A tyrosine on one of the target's helices lies at the heart of this site, offering a binder both an aromatic ring to lean on and a hydroxyl for hydrogen bonds. The target is the histone-lysine N-methyltransferase SETMAR from Plakobranchus ocellatus, and the binder is a helical minibinder of 70 residues.

Target sequence: MAPPIAVGSKLEIRADVRFLFAKGTKCSVIYREIVENYGEHAMSMTQVYQWCSWFKDGRTSLQDEPRSGRPNTANDDWNTARVDELFKVDRKVKLKDISLKLDITKTNVYEIVHDKIGCQ

Starting binder: PPLPSKEEARRRLERRYGEVFAMHVEDYRDMKGDEREQERYLRNMARDMADAMEMSPGDLFRILKEIAND

Backbone model:
């Protein structure tokens, strides 16, 4: 059995997921392709599906969310809509869960809830 | 510790994973007619989610199967 590609950076793997998603490839097929090319430990099945979901919702960035200081006008609007949607689904949702689901800091979630949703 | 009910587990999965969980269920259902592939798929899904759900992969597999076949 030929070995998979020995090394793929985190960004390279995410770019491949984005490319395959943009072509309309099913998430289960995308996962299979990633495993075949990078190995089983490159990206979990749930991680592939999570990135597919983010791309479906309009995310373009392949980077992990920054901890601070980023201009975030477009990203902030996207995150605000997602936070609001999560509260509609489950009014008892915890900020920790939102933070993990959206891959943003708890501080950013708190700011969205307090400043964006609570003011409006 | 006692295992959660099907309803409680479904609520936790939906809260934790949201649309990702729905996407998984849809893909599982698209495999209808290939029971071996469906079982392998759910076992992989359970393995990925077990730590976050604070359950063994085996227990989570059984619950996921009940939920996905609803």

Every structure and change in binding here is a prediction rather than a measurement. Each candidate is made from, and compared with, the best design so far, called the reference.

## Candidate 1

Problem: Is E19S+Y41E tolerated without loss of affinity?

Solution: Yes, predicted affinity is about unchanged, and the reference stays. Binder Ser19 trades glutamate's salt bridge with target Lys56 for a hydrogen bond to target Ser53. Binder Glu41 keeps tyrosine's hydrogen bond to target Tyr49 but loses its packing against target Met45 and Tyr49. The binder shifts and its Glu26 pairs with target Lys56, which may offset the losses.

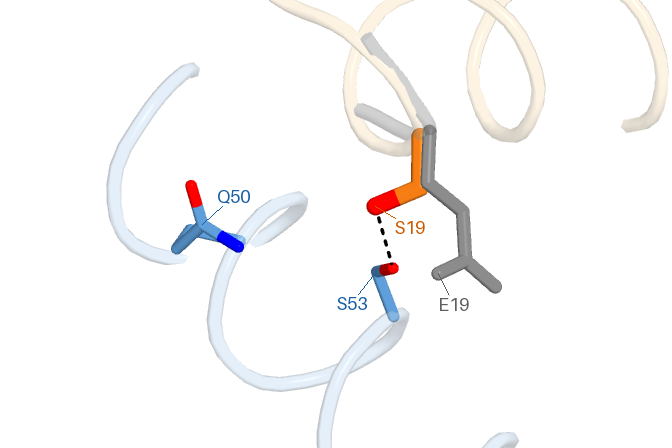
E19S near target Gln50 and Ser53, with the old binder overlaid on the new pose, the old side chain gray, the new one orange and target residues blue. The close-ups each come from a single predicted structure, whose polar contacts are dashed; some don't hold up in repeat predictions, and the text doesn't count them.

## Candidate 2

Problem: What's the verdict on Y17T?

Solution: Unfavourable, with weaker predicted binding. Tyr17, in the binder's first helix, rests against target Thr46. The variant cannot be placed reliably on the target, perhaps because threonine is too short to supply that packing.

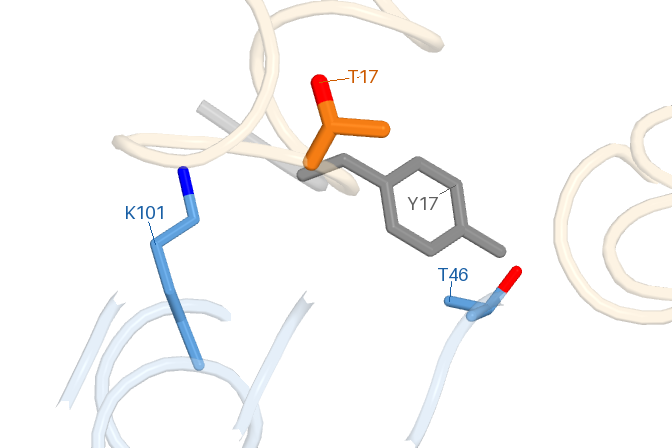
Y17T overlaid on the reference pose, near target Thr46 and Lys101.

## Candidate 3

Problem: Which tag fits D48L: better, worse or tie?

Solution: Worse, by a large predicted margin. Asp48, in the binder's third helix, hydrogen-bonds to the backbone of target Met45 and Thr46 and to the Thr46 side chain. Leucine can make none of these bonds, a likely reason the variant has no dependable binding arrangement.

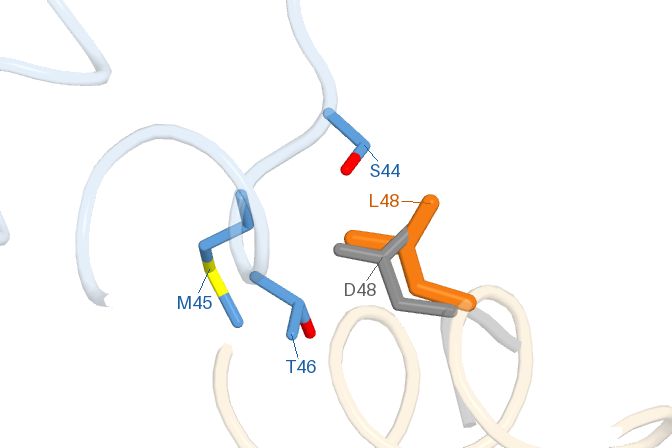
D48L overlaid on the reference pose, near target Ser44, Met45 and Thr46.

## Candidate 4

Problem: Is M23F harmful or helpful to the complex?

Solution: Very harmful, by prediction. Met23, in the binder's second helix, nestles among target Tyr49, Cys52 and Ser53. The variant's placement is uncertain; a rigid ring may not fit where flexible methionine does.

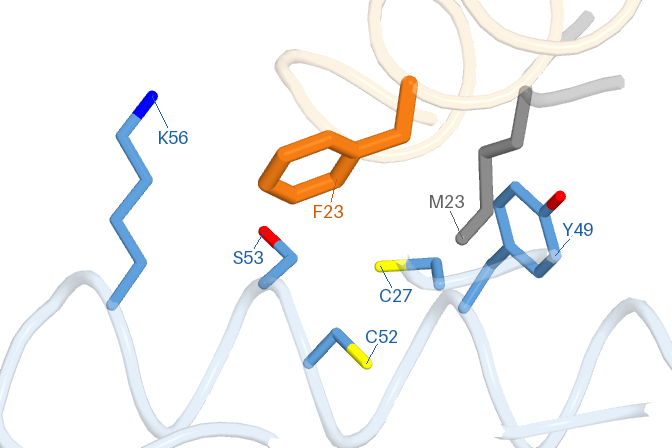
M23F among target Cys27, Tyr49, Cys52, Ser53 and Lys56.

## Candidate 5

Problem: Is E14S+V20A tolerated without loss of affinity?

Solution: Yes, computed affinity is about the same, so the reference stands. Binder position 14 only grazes target Lys101 with either side chain. Binder Ala20 loses valine's contact with target Gln50 but still meets target Tyr49, which may be enough.

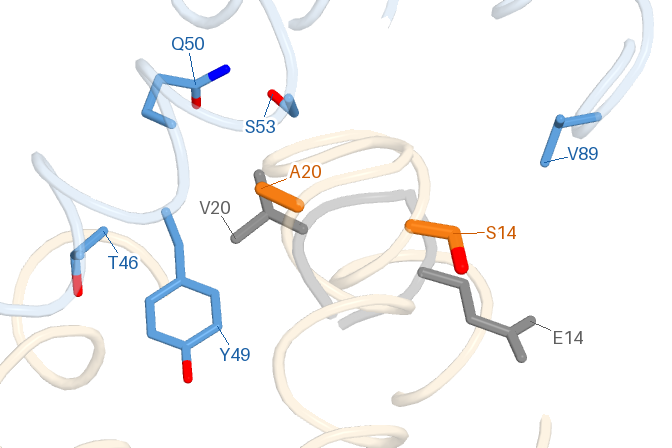
E14S+V20A with target Thr46, Tyr49, Gln50, Ser53 and Val89.

## Candidate 6

Problem: What's the verdict on D27A?

Solution: Unfavourable, with much weaker predicted binding. Asp27, in the binder's second helix, lies against target Tyr49 and hydrogen-bonds to it. Alanine removes the carboxylate, and no trustworthy complex emerges, suggesting that this interaction is an anchor.

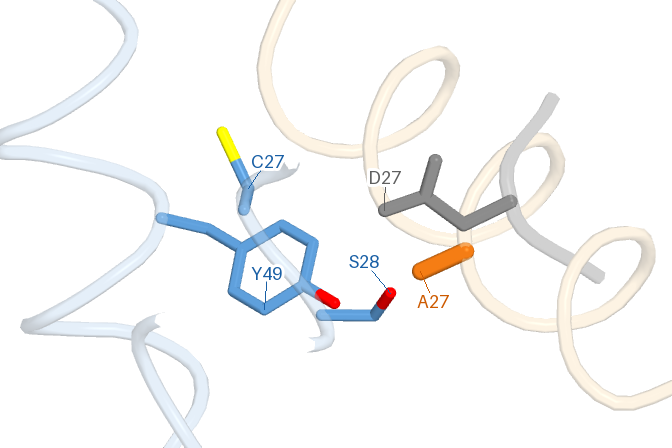
D27A beside target Cys27, Ser28 and Tyr49.

## Candidate 7

Problem: Is R15A+H24D tagged better, worse or tie?

Solution: Far worse in the prediction. In the reference, binder Arg15 forms a salt bridge with target Asp90 and a backbone hydrogen bond to target Lys101, while binder His24 sits against target Met45 and Tyr49. The variant cannot be positioned with confidence. Losing the bridge or putting a charge on that largely nonpolar patch could each be responsible.

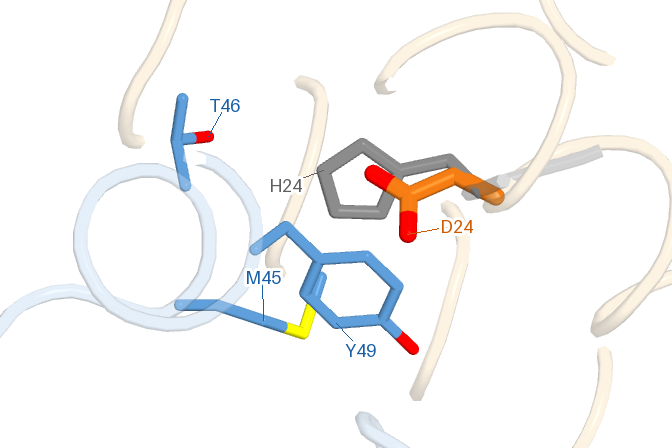
H24D overlaid on the reference pose, near target Met45, Thr46 and Tyr49.

## Candidate 8

Problem: Does E19H harm or help the complex?

Solution: It is predicted to harm it. Binder Glu19 pairs with target Lys56, though close to the like charge of target Asp57. Histidine leaves the binder's placement unresolved. The lost salt bridge is an incomplete explanation, since the candidate carrying Ser19 manages without it.

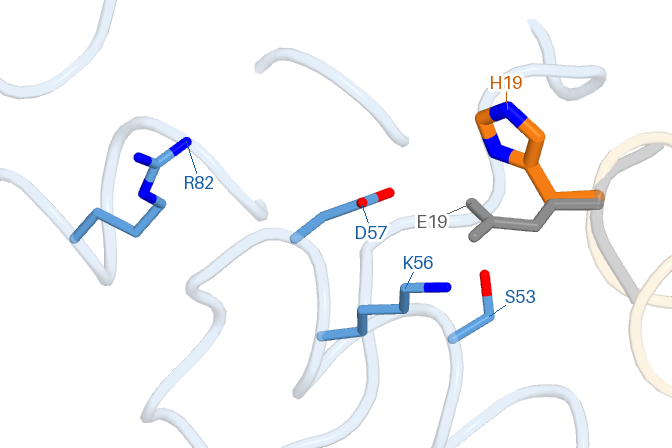
E19H with target Ser53, Lys56, Asp57 and Arg82.

## Candidate 9

Problem: Is N44V+D48T tolerated without loss of affinity?

Solution: No, predicted affinity falls sharply. Binder Asn44 only brushes target Met45, whereas binder Asp48 hydrogen-bonds to target Met45 and Thr46. The variant has no reliable bound structure. Loss of the aspartate is the likelier cause given D48L, but neither replacement is tested alone.

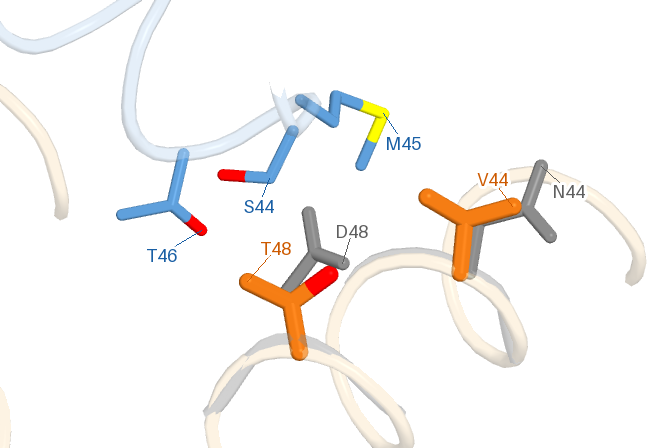
N44V+D48T overlaid on the reference pose, near target Ser44, Met45 and Thr46.

## Candidate 10

Problem: What's the verdict on N44L?

Solution: Favourable: predicted binding improves, and this becomes the reference. Where Asn44 in the binder's third helix hardly reaches target Met45, leucine packs against it. A nonpolar side chain plausibly suits the methionine better than a polar amide does.

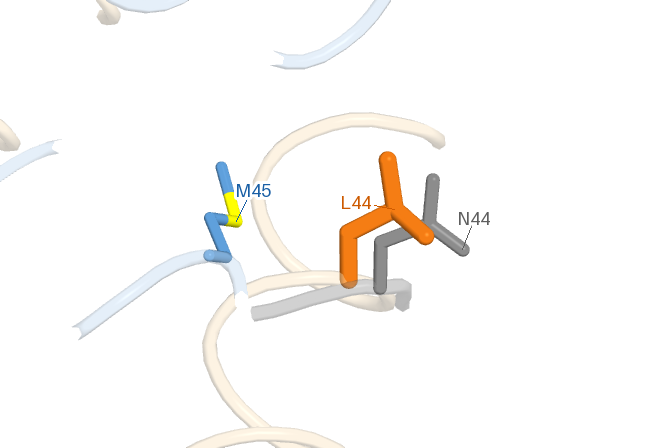
N44L beside target Met45.

## Candidate 11

Problem: Which tag fits E19R+E66A: better, worse or tie?

Solution: Better, by prediction, and both replacements carry forward. In the reference, binder Glu19 hydrogen-bonds to target Ser53 and pairs with target Lys56 but lies near negative target Asp57. Arginine reverses the charge pattern, bridging to Asp57 while sitting near positive Lys56. Binder position 66, in the fourth helix, has no lasting target contact either way, so arginine is the likelier contributor, though its effect is not isolated.

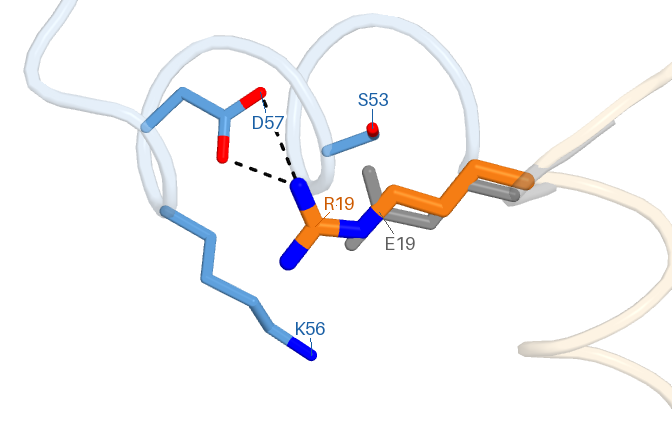
E19R beside target Ser53, Lys56 and Asp57.

## Candidate 12

Problem: Is R19Q+V20F harmful or helpful to the complex?

Solution: Strongly harmful, as modelled. Neutral glutamine cannot keep binder Arg19's salt bridge with target Asp57, and phenylalanine may crowd the spot where binder Val20 meets target Tyr49 and Gln50. With both changed and the complex poorly defined, the blame cannot be divided.

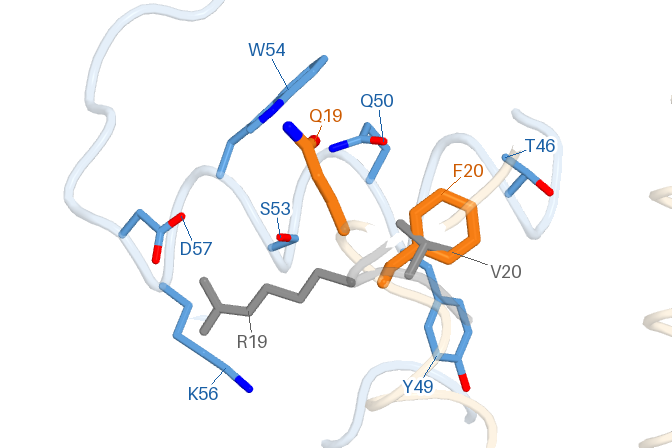
R19Q+V20F overlaid on the reference pose, near target residues including Tyr49, Gln50, Ser53 and Asp57.

## Candidate 13

Problem: Is Y41F+D51E tolerated without loss of affinity?

Solution: Yes, and predicted affinity even improves greatly, making this the reference. Binder Tyr41 touches target Met45 and hydrogen-bonds to target Tyr49. Without the hydroxyl, Phe41 packs against target Ser28, Met45 and Tyr49. Elsewhere, binder Asp27 gains a hydrogen bond to the backbone of target Ser28, and binder Glu37 and Arg47 form salt bridges with target Arg32 and Glu40, respectively. Binder position 51 has no stable target contact before or after, so a better-seated ring is the probable explanation, although D51E may contribute.

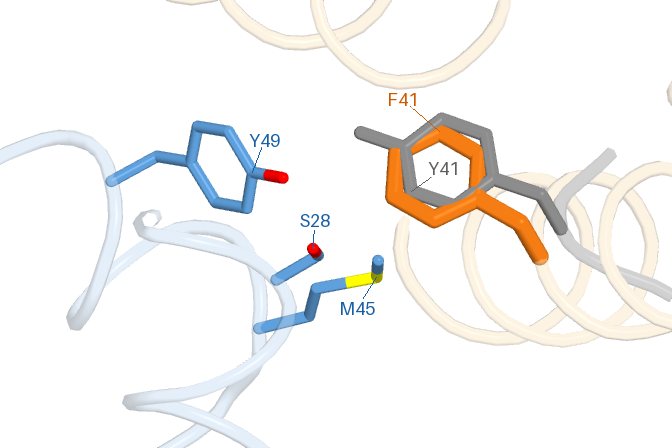
Y41F among target Ser28, Met45 and Tyr49.

## Candidate 14

Problem: What's the verdict on R19H+V20S?

Solution: Unfavourable, with weaker computed binding. Binder Arg19 hydrogen-bonds to the side chain and backbone of target Ser53 and pairs with target Asp57; histidine merely skims both. Binder Ser20 keeps contact with target Tyr49 but loses target Gln50, and the bridge from binder Arg47 to target Glu40 disappears. Losing arginine's reach and charge may matter most, but polar serine could also cost something.

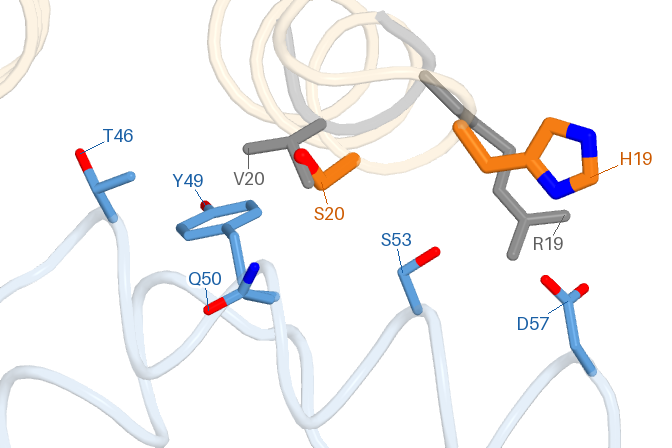
R19H+V20S with target Thr46, Tyr49, Gln50, Ser53 and Asp57.

## Candidate 15

Problem: Is F41S+M45K tagged better, worse or tie?

Solution: Worse, by prediction. Binder Ser41 gives up the ring's packing against target Ser28, Met45 and Tyr49. The binder's own Met45, previously in only faint contact, becomes a lysine that lies against target Met45 and hydrogen-bonds to target Tyr49. The binder shifts, losing contacts that include its Glu37 bridge to target Arg32. The gains apparently fall short of the losses.

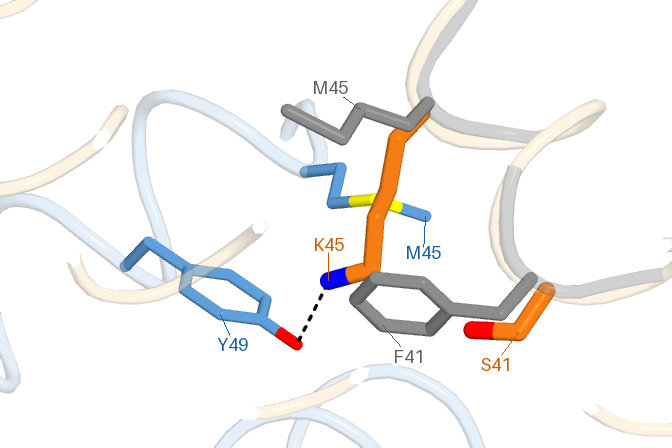
F41S+M45K near target Met45 and Tyr49, with the old binder overlaid on the new pose.

## Candidate 16

Problem: Is P57E harmful or helpful to the complex?

Solution: Neither; it is predicted to be roughly neutral and is not kept. Binder position 57, in the fourth helix, makes no persistent target contact with either side chain. Binder Asp48 loses its hydrogen bond to the backbone of target Met45, at no evident cost.

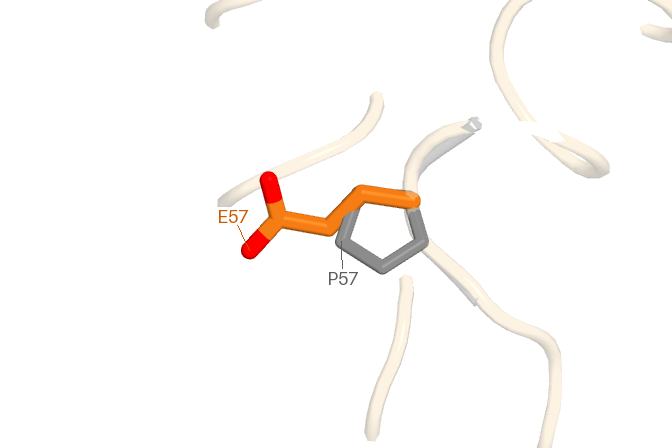
P57E, with no target residue near enough to draw.

## Candidate 17

Problem: Is M31V tolerated without loss of affinity?

Solution: No, predicted affinity drops. Met31, in the binder's second helix, lightly touches target Ser28, and valine loses even that. Binder Phe41 also leaves target Ser28, and binder His24 moves from target Met45 to Thr46, while binder Asp30 gains a bridge to target Lys26. Methionine may support the neighbouring packing, but these mixed changes do not clearly explain the loss.

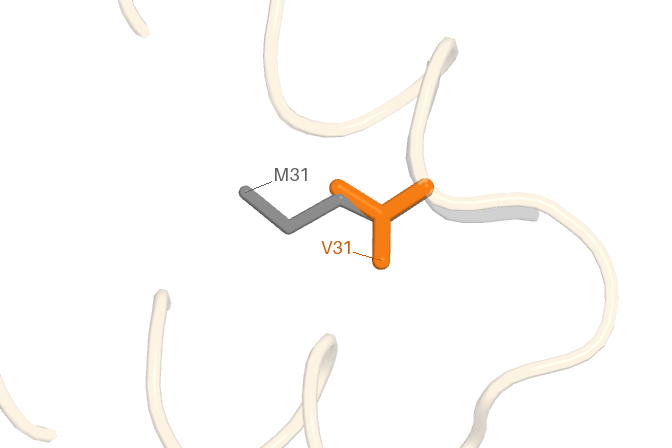
M31V with the old binder overlaid on the new pose and no target residue near enough to draw.

## What the target wants

The best design is candidate 13, carrying E19R+Y41F+N44L+D51E+E66A, and it is predicted to bind far better than the start.

Final binder: PPLPSKEEARRRLERRYGRVFAMHVEDYRDMKGDEREQERFLRLMARDMAEAMEMSPGDLFRILKAIAND

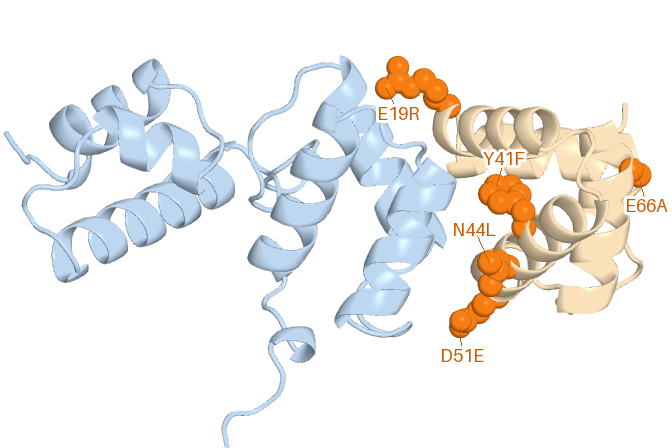
The whole final complex, with the target pale blue, the binder pale orange and side chains that differ from the start as orange spheres.

The predictions favor a binder that covers target Met45 and Tyr49 with well-fitted, largely nonpolar side chains: phenylalanine at binder position 41, leucine at 44 and flexible methionine at 23, supported by His24 and a small residue such as valine at 20. Aspartates appear to anchor this patch, binder Asp27 at target Tyr49 and Ser28, and binder Asp48 at target Met45 and Thr46. Binder Tyr17 adds packing against target Thr46.

At the rim, they favor arginine at binder position 19 reaching target Ser53 and Asp57, alongside complementary charges facing target Arg32 and Glu40. They argue against replacing either anchoring aspartate, placing phenylalanine at binder position 23 or histidine at 19, and shortening binder Tyr17 or Met31. A bulky ring at binder position 20, an acid at 24 and serine at 41 also look best avoided, though each is seen only together with another replacement.